# Designing an antibody Fv against Marinomonas TusB

An arginine at the end of a helix marks this site on Marinomonas protein TusB, and both chains of the starting antibody Fv meet it with acidic side chains. All structures and effects on binding here are a prediction model's presumably reasonable guesses, not measurements.

Target sequence: MQLHQLNQHTYSETIEETWRHSLQKGDALVLIEEAILRTIHQKKMLKSLIEKQGISLYYLQADAQAYGLTPDIGCALDDTQWVGITLRADSNISW

Starting design: VH: EVQLVESGGGLVKPGGSLRLSCAASGFTLSDYEMHWVRQTPEKRLEWVATIMKKGDYTYFPDSVKGRFTISRDNAKNSLYLQMNSLRAEDTAVYYCARAYRFDGRTNAYALDVWGQGTTVTVSS VL: DIVMTQTPLSLSVTPGQPASISCKSSQRINPNFPFISLNWYLQKPGQSPQLLIYYISNRASGVPDRFSGSGSGTDFTLKISRVEAEDVGVYYCMQDFVVQLTFGGGTKVEIK

The predicted pose of the binder on its target:
Amino acid sequence: MQLHQLNQHTYSETIEETWRHSLQKGDALVLIEEAILRTIHQKKMLKSLIEKQGISLYYLQADAQAYGLTPDIGCALDDTQWVGITLRADSNISW
Amino acid sequence: EVQLVESGGGLVKPGGSLRLSCAASGFTLSDYEMHWVRQTPEKRLEWVATIMKKGDYTYFPDSVKGRFTISRDNAKNSLYLQMNSLRAEDTAVYYCARAYRFDGRTNAYALDVWGQGTTVTVSS
Amino acid sequence: DIVMTQTPLSLSVTPGQPASISCKSSQRINPNFPFISLNWYLQKPGQSPQLLIYYISNRASGVPDRFSGSGSGTDFTLKISRVEAEDVGVYYCMQDFVVQLTFGGGTKVEIK
């Protein structure tokens, strides 16, 4: 399992295309920092990743709280769980 | 054949300590994430410790954090649970269990192998 | 922490009749199959727990096809199409959400 972490609301067009095409079935996608806002502004795309491409979606609870958000998509991770998922991954990619 | 065998259980007074052992055979213990799970007299199953296969990272529920430590000795293919400051509520049958990932591509696990258990009784 | 609520607490079943056991999580574990660590264990009298169903619906090796698992979101079910005498024991659901393992309270299955 590869773990992919996004920390920006939107990267450049080239980087956006690259991370989306790097995903494989069974991979995890973790939203941190500004990327939390994707749960509001990019929900349809995230749903497609989950439902059509078989991606597990997570977000860091502390970052969601910092934006005053309670996302209704993906699963919240506390800091300990965030470390745990990175340790269970075969590889980690920060975009 | 894959097997786990626990030992080291017994009767201990509150505040005492015990060290449980789990001997693995038929597989290399260090290739797997390993857990300790206890069964209370009321037949509830409670997770009490995890050791990750990467590094020395360990995980515990709040009920035992700071009192229990988990370790392994790769040369002996053995897992250990050190229990300190024992309380009556720690009375249980203690199992070691192997975590297995049936689909190598996902972050999903099941406890596929369990030992027979060792009994710990904490009583005055 | 994720709480797993298991119902019923016990079942008394005539041999050959179906049985159904429910397991409900206090929050979504993962909505997408097959990537959920939601597993079922059977503890027969005098034995340690043994893996019965892994990842919601997959039977462990040697488990008869009368056992089936299903569910999504927060609601999960184990079904036994025809209960046999050897199925007696306590059934537990378990989830592993990123190294936080929690078990249901157990369902004792008995023969009537």
């Amino acid at each position: 399992m590869q773990l992919h972490q996004l920390n920006q609301h939107t990267y450049s067009e080239t980087i956006e295309e690259t991370w989306r095409h790097s995903l494989q079935k069974g991979d995890a996608l973790v939203l941190i920092e500004e990327a939390i806002l994707r749960t509001i502004h990019q929900k349809k795309m995230l749903k497609s990743l989950i439902e059509k491409q078989g991606i597990s979606l997570y977000y860091l609870q502390a970052d969601a709280q910092a934006y005053g958000l309670t996302p209704d998509i993906g699963c919240a991770l506390d800091d300990t769980q965030w470390v745990g998922i990175t340790l269970r991954a075969d590889s980690n990619i920060s975009w | 054949e894959v097997q786990l065998v626990e030992s080291g259980g017994g009767l201990v007074k509150p505040g005492g300590s015990l060290r449980l052992s789990c001997a693995a055979s038929g597989f290399t213990l260090s290739d797997y994430e390993m857990h300790w799970v206890r069964q209370t007299p009321e037949k509830r199953l409670e997770w009490v410790a995890t050791i990750m296969k990467k590094g020395d990272y360990t995980y515990f529920p709040d009920s035992v954090k700071g009192r229990f430590t988990i370790s392994r000795d790769n040369a002996k293919n053995s897992l250990y649970l050190q229990m300190n400051s024992l309380r009556a509520e720690d009375t249980a049958v203690y199992y070691c269990a192997r975590a297995y990932r049936f689909d190598g591509r996902t972050n999903a696990y099941a406890l596929d192998v369990w030992g027979q258990g060792t009994t710990v009784t904490v009583s005055s | 922490d994720i709480v797993m609520t298991q119902t019923p607490l016990s079942l008394s079943v005539t041999p050959g009749q179906p049985a159904s056991i429910s397991c409900k999580s206090s929050q979504r574990i993962n909505p997408n199959f097959p990537f959920i660590s939601l597993n079922w264990y059977l503890q027969k009298p005098g034995q340690s727990p043994q893996l019965l169903i892994y990842y919601i619906s997959n039977r462990a090796s040697g488990v008869p096809d009368r056992f089936s698992g299903s569910g999504s979101g927060t609601d999960f079910t184990l079904k036994i199409s025809r209960v046999e005498a050897e199925d007696v024991g306590v059934y537990y659901c378990m989830q592993d959400f990123v190294v936080q393992l929690t078990f249901g309270g157990g369902t004792k299955v008995e023969i009537k």

Numbering is sequential along each chain, not by an antibody scheme. The arginine is target Arg88, salt-bridged to heavy-chain Glu33 and light-chain Asp96. Each trial is made from, and compared with, the working design, meaning the best so far.

## Around target Leu87 and Arg88

Trial 1 evaluates heavy-chain Lys54Val, which neither helps nor hurts predicted binding. Lysine only grazes target Leu87, whereas valine packs against it, apparently to little effect. Lysine stays.

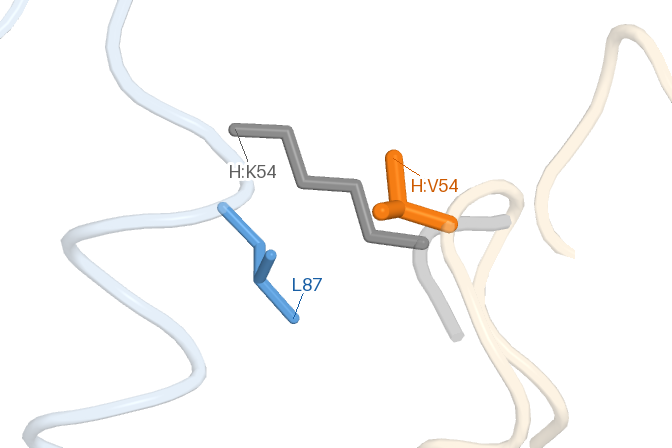
Heavy-chain Lys54Val beside target Leu87, with the old side chain gray, the new one orange and target residues blue. Dashes in these pictures mark polar contacts in a single prediction; the text follows the consensus of the predictions, so the two can differ.

In trial 2, heavy-chain Lys54Arg seems inconsequential for modelled binding and is not kept. Arginine finds no lasting contact, although heavy-chain Gly104 gains a backbone hydrogen bond with target Met1. Position 54 appears tolerant.

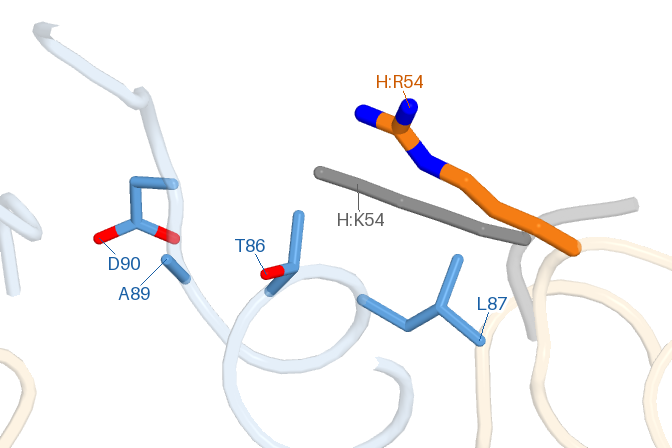
Heavy-chain Lys54Arg with target Thr86, Leu87, Ala89 and Asp90.

Trial 3 combines heavy-chain Glu33Tyr and Tyr109Asp with light-chain Phe35Ser and Asp96Trp. Per the model, the set probably impairs recognition severely. Aromatic packing replaces the original salt bridges to target Arg88, while heavy-chain Asp109 supplies a new bridge. Light-chain position 35 trades packing around target Gly26 for hydrogen bonds to Ser56 and Tyr58. Heavy-chain Arg101 also comes near target Arg88, so poorer charge balance is a plausible cause.

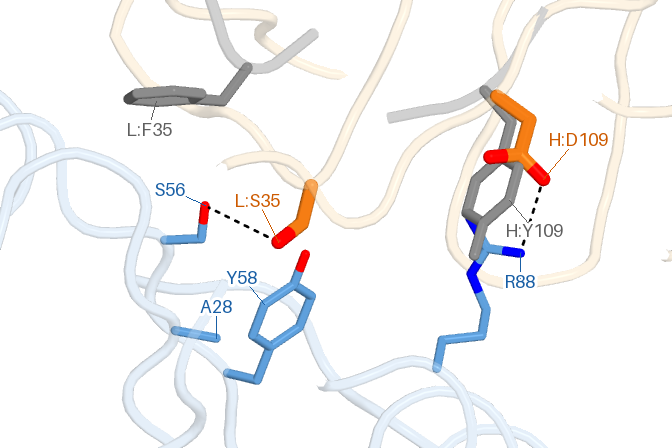
Light-chain Phe35Ser and heavy-chain Tyr109Asp with target Ser56, Tyr58 and Arg88.

Trial 4 brings heavy-chain Met52Leu and Tyr109Phe with light-chain Pro34Ala and Gln100Tyr. The predicted verdict is stabilizing for binding, and all four enter the working design. Where glutamine only brushed target Gln81, light-chain Tyr100 packs against it and hydrogen-bonds to target Asp78. Light-chain Ala34 makes only faint contact, heavy-chain Leu52 keeps target Leu87, and both heavy-chain swaps loosen packing on target Arg88.

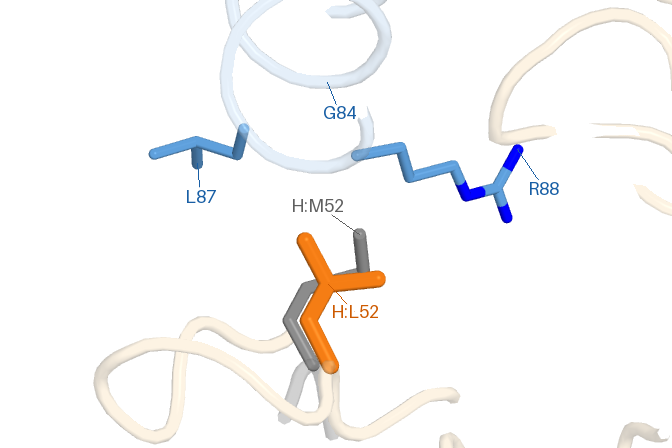
Heavy-chain Met52Leu with target Gly84, Leu87 and Arg88.

## The helix face and its flanks

For trial 5, heavy-chain Arg101Asp and Gly104Tyr with light-chain Phe33Ile and Ala34Asn, the computed binding verdict is worse. Light-chain Ile33 reaches target Cys75, but the pose shifts and heavy-chain position 101 loses its faint contact with target Arg88 and Asp90. An acid may be unwelcome near Asp90, though that swap is not isolated.

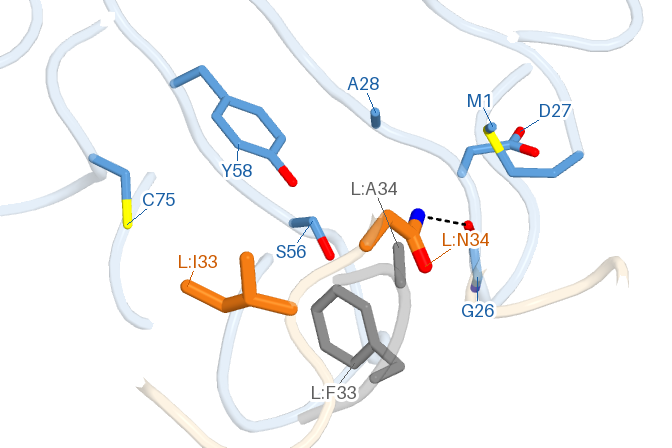
Light-chain Ala34Asn and Phe33Ile with target Ser56, Tyr58 and Cys75.

Trial 6 evaluates the reversal light-chain Tyr100Gln, which hurts predicted binding. The hydrogen bond to target Asp78 disappears, along with packing on Asp78 and Gln81. Tyrosine therefore probably accounts for some of trial 4's gain, offering both a broad ring and a hydroxyl.

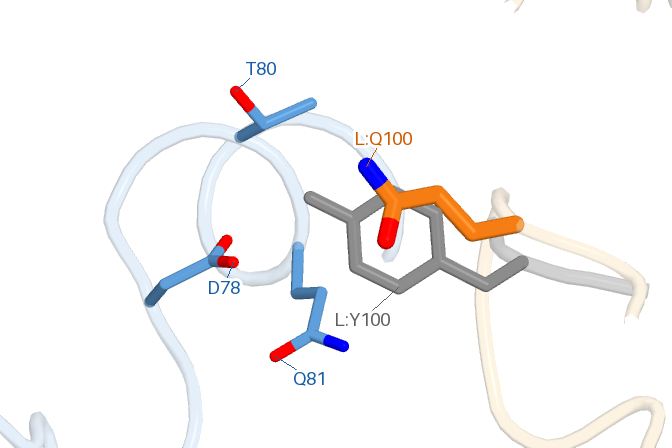
Light-chain Tyr100Gln with target Asp78, Thr80 and Gln81.

In trial 7, heavy-chain Tyr59Ile seems favorable to modelled binding and is carried forward. Isoleucine touches target Thr80 less than tyrosine did, but heavy-chain Leu52, Lys54 and Tyr57 gain packing on target Gly84, Leu87 and Val83, respectively. Replacing the ring with a compact, strand-friendly side chain may let these neighbours settle against the helix.

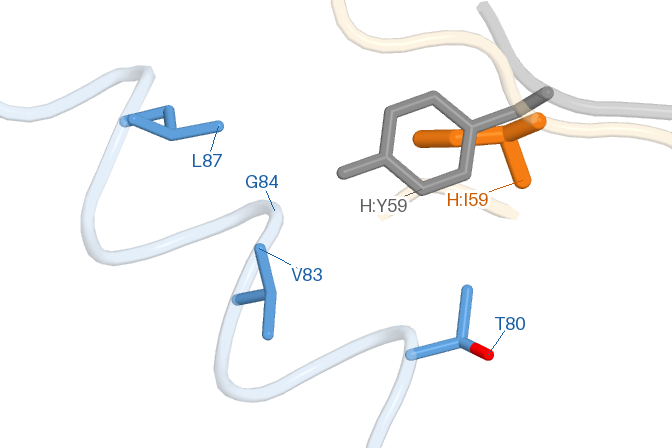
Heavy-chain Tyr59Ile with target Thr80, Val83, Gly84 and Leu87.

Trial 8 joins heavy-chain Arg101Asn and Gly104Ile to light-chain Phe97Ser and Val99Tyr. Per the model, they probably impair recognition. Light-chain Tyr99 adds hydrogen bonds to target Gly84 and Arg88, but the pose shifts. The heavy chain loses its salt bridge to target Asp90 and its backbone bond to Met1, which may outweigh the additions.

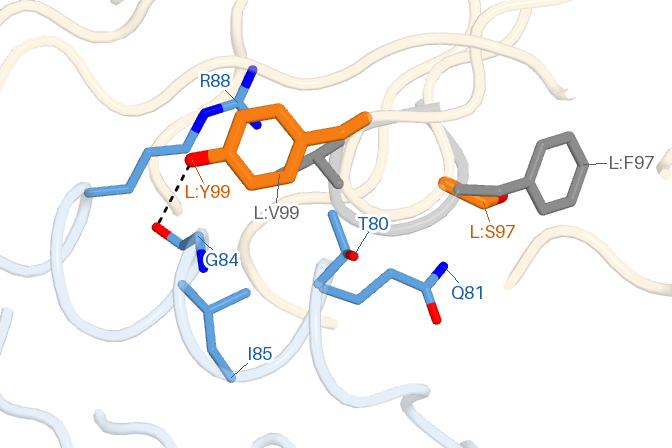
Light-chain Val99Tyr and Phe97Ser with target Gln81, Gly84 and Arg88.

Trial 9's swap is light-chain Val98Leu, and the predicted verdict is neutral for binding. Leucine keeps target Gln81 and Ile85 while exchanging Leu77 for Tyr58. This largely nonpolar patch seems to accept either aliphatic residue, and valine stays.

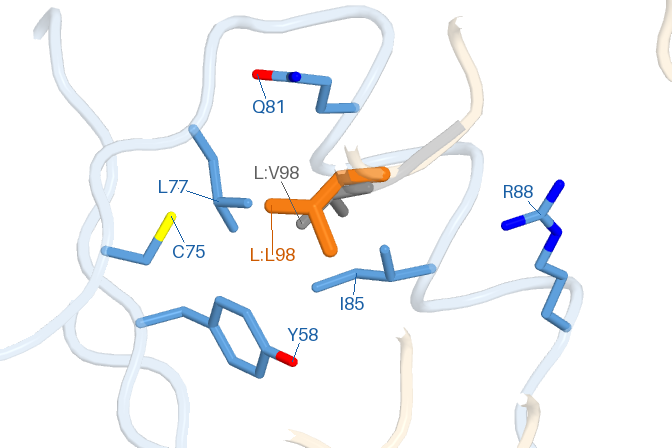
Light-chain Val98Leu with target Tyr58, Leu77, Gln81 and Ile85.

For trial 10, heavy-chain Tyr57Phe, computed binding holds steady. The ring still lies against target Val83 and Leu87 and adds Gly84, suggesting that the hydroxyl is dispensable. The working design retains tyrosine.

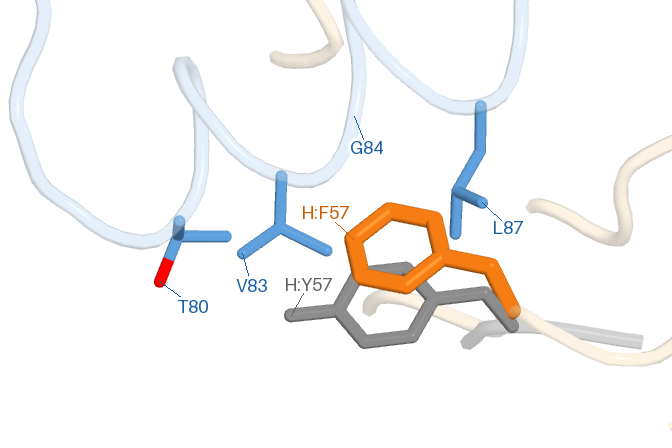
Heavy-chain Tyr57Phe with target Val83, Gly84 and Leu87.

## Target Met1 and the neighbouring helix

Trial 11 evaluates heavy-chain Gly104Ser, which helps predicted binding and is kept. Its backbone hydrogen bond with target Met1 persists, and the gains appear elsewhere. The backbone of light-chain Ala34 bonds to target Ser56 and Tyr58, and light-chain Phe35 packs against target Met1. Serine, less flexible than glycine, may steady the loop, but its own contacts do not explain the gain.

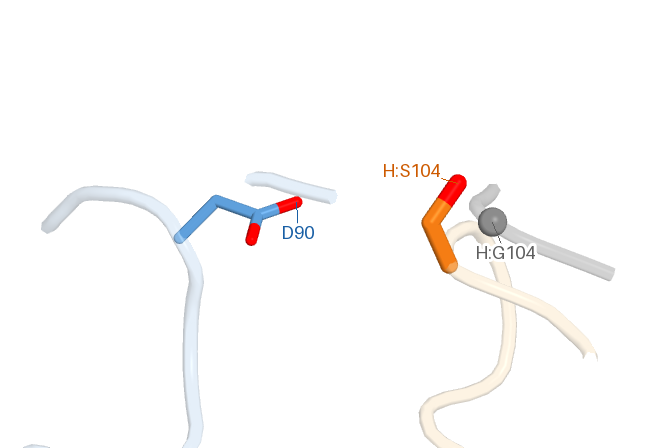
Heavy-chain Gly104Ser with target Asp90.

In trial 12, heavy-chain Asn107Val and Phe109Gln with light-chain Val98Phe and Val99Asn seem strongly unfavorable to modelled binding. Heavy-chain Val107 gains packing on target Met1 and Arg88, while heavy-chain Gln109 hardly reaches Arg88. Light-chain Phe98 trades target Ile85 for Tyr58, and light-chain Asn99 exchanges packing along the helix for a hydrogen bond to target Arg88. Lost nonpolar cover on the helix may be responsible.

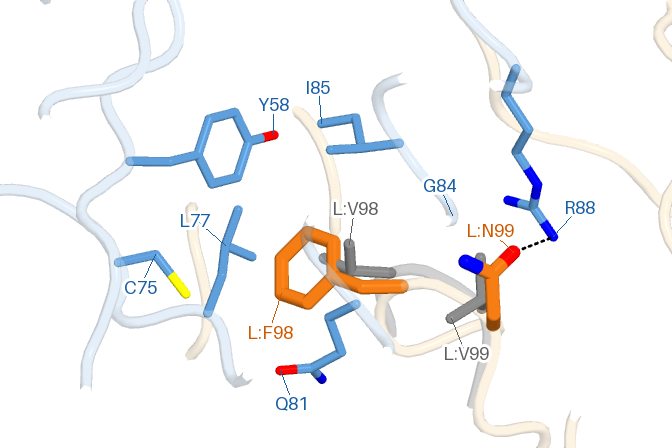
Light-chain Val98Phe and Val99Asn with target Tyr58, Gln81, Ile85 and Arg88.

Trial 13 makes heavy-chain Ile59Pro, which, per the model, probably impairs recognition greatly. Packing on target Thr80 fades and light-chain Val98 loses its backbone bond to target Gln81, although heavy-chain Tyr57 gains contacts. Proline restricts the backbone and lacks an amide hydrogen, so it may distort the strand that carries it.

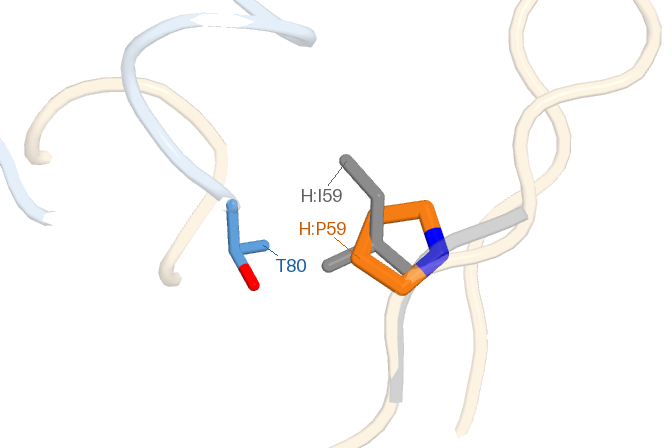
Heavy-chain Ile59Pro with target Thr80.

Trial 14 comprises heavy-chain Leu52Ile, Ile59Tyr and Ser104Gly with light-chain Tyr100Arg. The predicted verdict is strongly destabilizing for binding. Light-chain Arg100 forms a salt bridge with target Asp78 but gives up the ring's packing. The pose shifts, and the heavy chain loses its backbone bond to target Met1 and some packing on the helix. Undoing the swaps from trials 7 and 11 probably contributes.

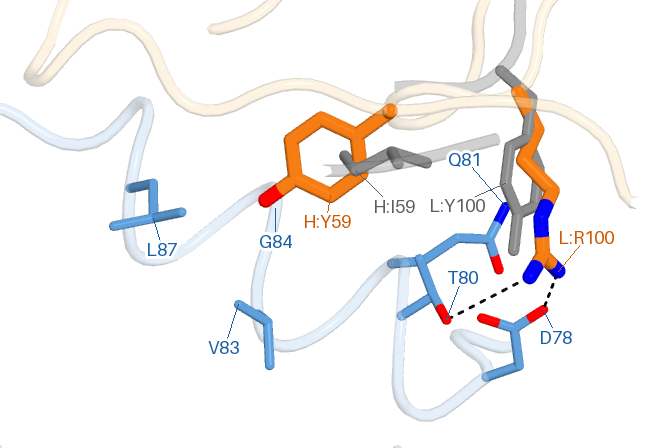
Light-chain Tyr100Arg and heavy-chain Ile59Tyr with target Asp78, Thr80 and Gln81.

For trial 15, heavy-chain Asn107Tyr, the computed binding verdict is worse. Asparagine only skimmed the surface, whereas tyrosine packs against target Met1, Ile85 and Arg88. However, light-chain Phe35 loses target Met1 and Arg88, and light-chain Ala34 loses its bond to target Tyr58. The new ring seems to compete for surface that the light chain already covers.

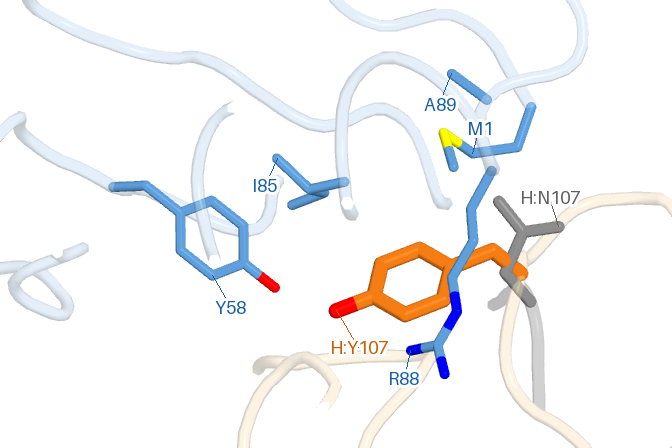
Heavy-chain Asn107Tyr with target Met1, Ile85 and Arg88.

## The patch around target Tyr58 and Ile85

Trial 16 evaluates heavy-chain Tyr57Leu and Arg105Gln with light-chain Val98Gln and Val99Gln, which together hurt predicted binding badly. Contacts at the heavy-chain positions change little. Light-chain position 98 loses target Ile85 and its backbone bond to Gln81, and position 99 stops packing on Gln81. Long polar side chains may fit this helix face less well than valines.

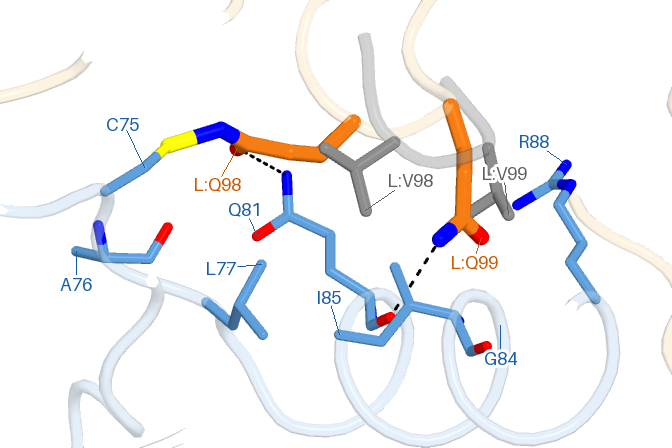
Light-chain Val98Gln and Val99Gln with target Leu77, Gln81, Gly84 and Ile85.

In trial 17, light-chain Val98Gln alone seems unfavorable to modelled binding. Glutamine keeps valine's packing partners and adds target Tyr58, yet loses the backbone bond to target Gln81. Placing an amide against nonpolar residues probably carries a cost. The drop is smaller than in trial 16, suggesting that the other swaps there added harm.

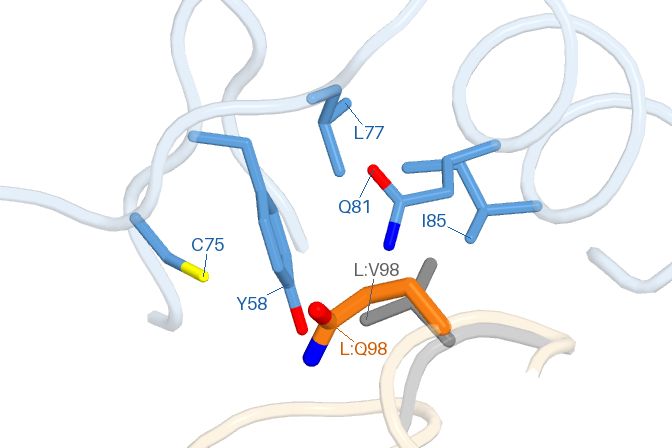
Light-chain Val98Gln with target Tyr58, Leu77, Gln81 and Ile85.

Trial 18 combines heavy-chain Ser104Arg and Arg105Gln with light-chain Phe35Leu and Tyr100Ile. Per the model, they probably impair recognition severely. The heavy chain gains a salt bridge to target Asp90 and a hydrogen bond to Lys25. Light-chain Leu35, however, gives up target Tyr58, Arg88 and Ala89, and light-chain Ile100 gives up target Asp78 and Thr80. The new polar contacts apparently cannot replace the rings.

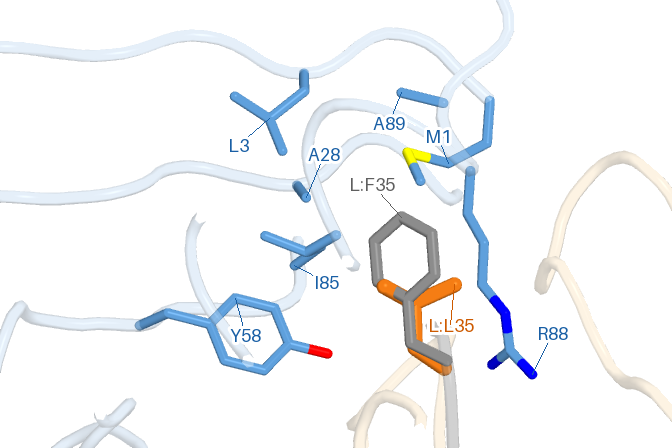
Light-chain Phe35Leu with target Met1, Tyr58, Ile85, Arg88 and Ala89.

## The whole interface

The best design is the one from trial 11, predicted to bind far better than the start, with a confidently modelled interface. It carries heavy-chain Met52Leu, Tyr59Ile, Gly104Ser and Tyr109Phe, plus light-chain Pro34Ala and Gln100Tyr.

Final design: VH: EVQLVESGGGLVKPGGSLRLSCAASGFTLSDYEMHWVRQTPEKRLEWVATILKKGDYTIFPDSVKGRFTISRDNAKNSLYLQMNSLRAEDTAVYYCARAYRFDSRTNAFALDVWGQGTTVTVSS VL: DIVMTQTPLSLSVTPGQPASISCKSSQRINPNFAFISLNWYLQKPGQSPQLLIYYISNRASGVPDRFSGSGSGTDFTLKISRVEAEDVGVYYCMQDFVVYLTFGGGTKVEIK

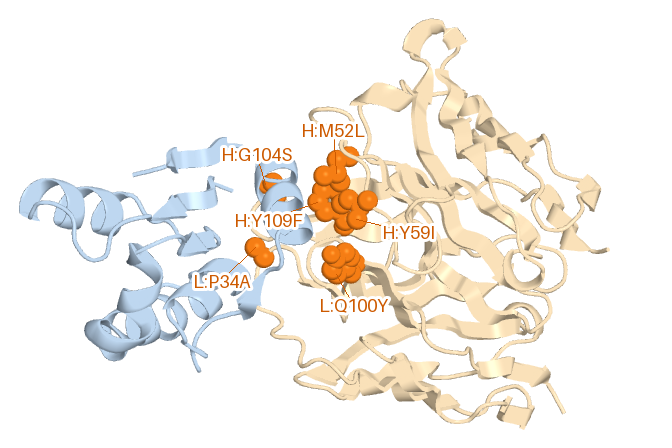
The final complex, with the target pale blue, the binder pale orange and side chains that differ from the start as orange spheres.

The predictions favor acids at heavy-chain 33 and light-chain 96 for target Arg88, heavy-chain Arg101 for target Asp90, and light-chain Phe35 and Val99 as nonpolar cover, although these positions change only in groups. Single swaps support light-chain Tyr100 beside target Asp78, an aliphatic residue at light-chain 98 against target Ile85, heavy-chain Ile59 beside target Thr80, and heavy-chain Ser104 at target Met1. Tyrosine or phenylalanine at heavy-chain 57 covers target Val83 and Leu87, while heavy-chain 54 is permissive.

The predictions disfavor proline at heavy-chain 59, glutamine at light-chain 98 and a bulky ring at heavy-chain 107. On this target, a new contact is expected to be a poor trade when it displaces the light chain's packing or backbone hydrogen bonds.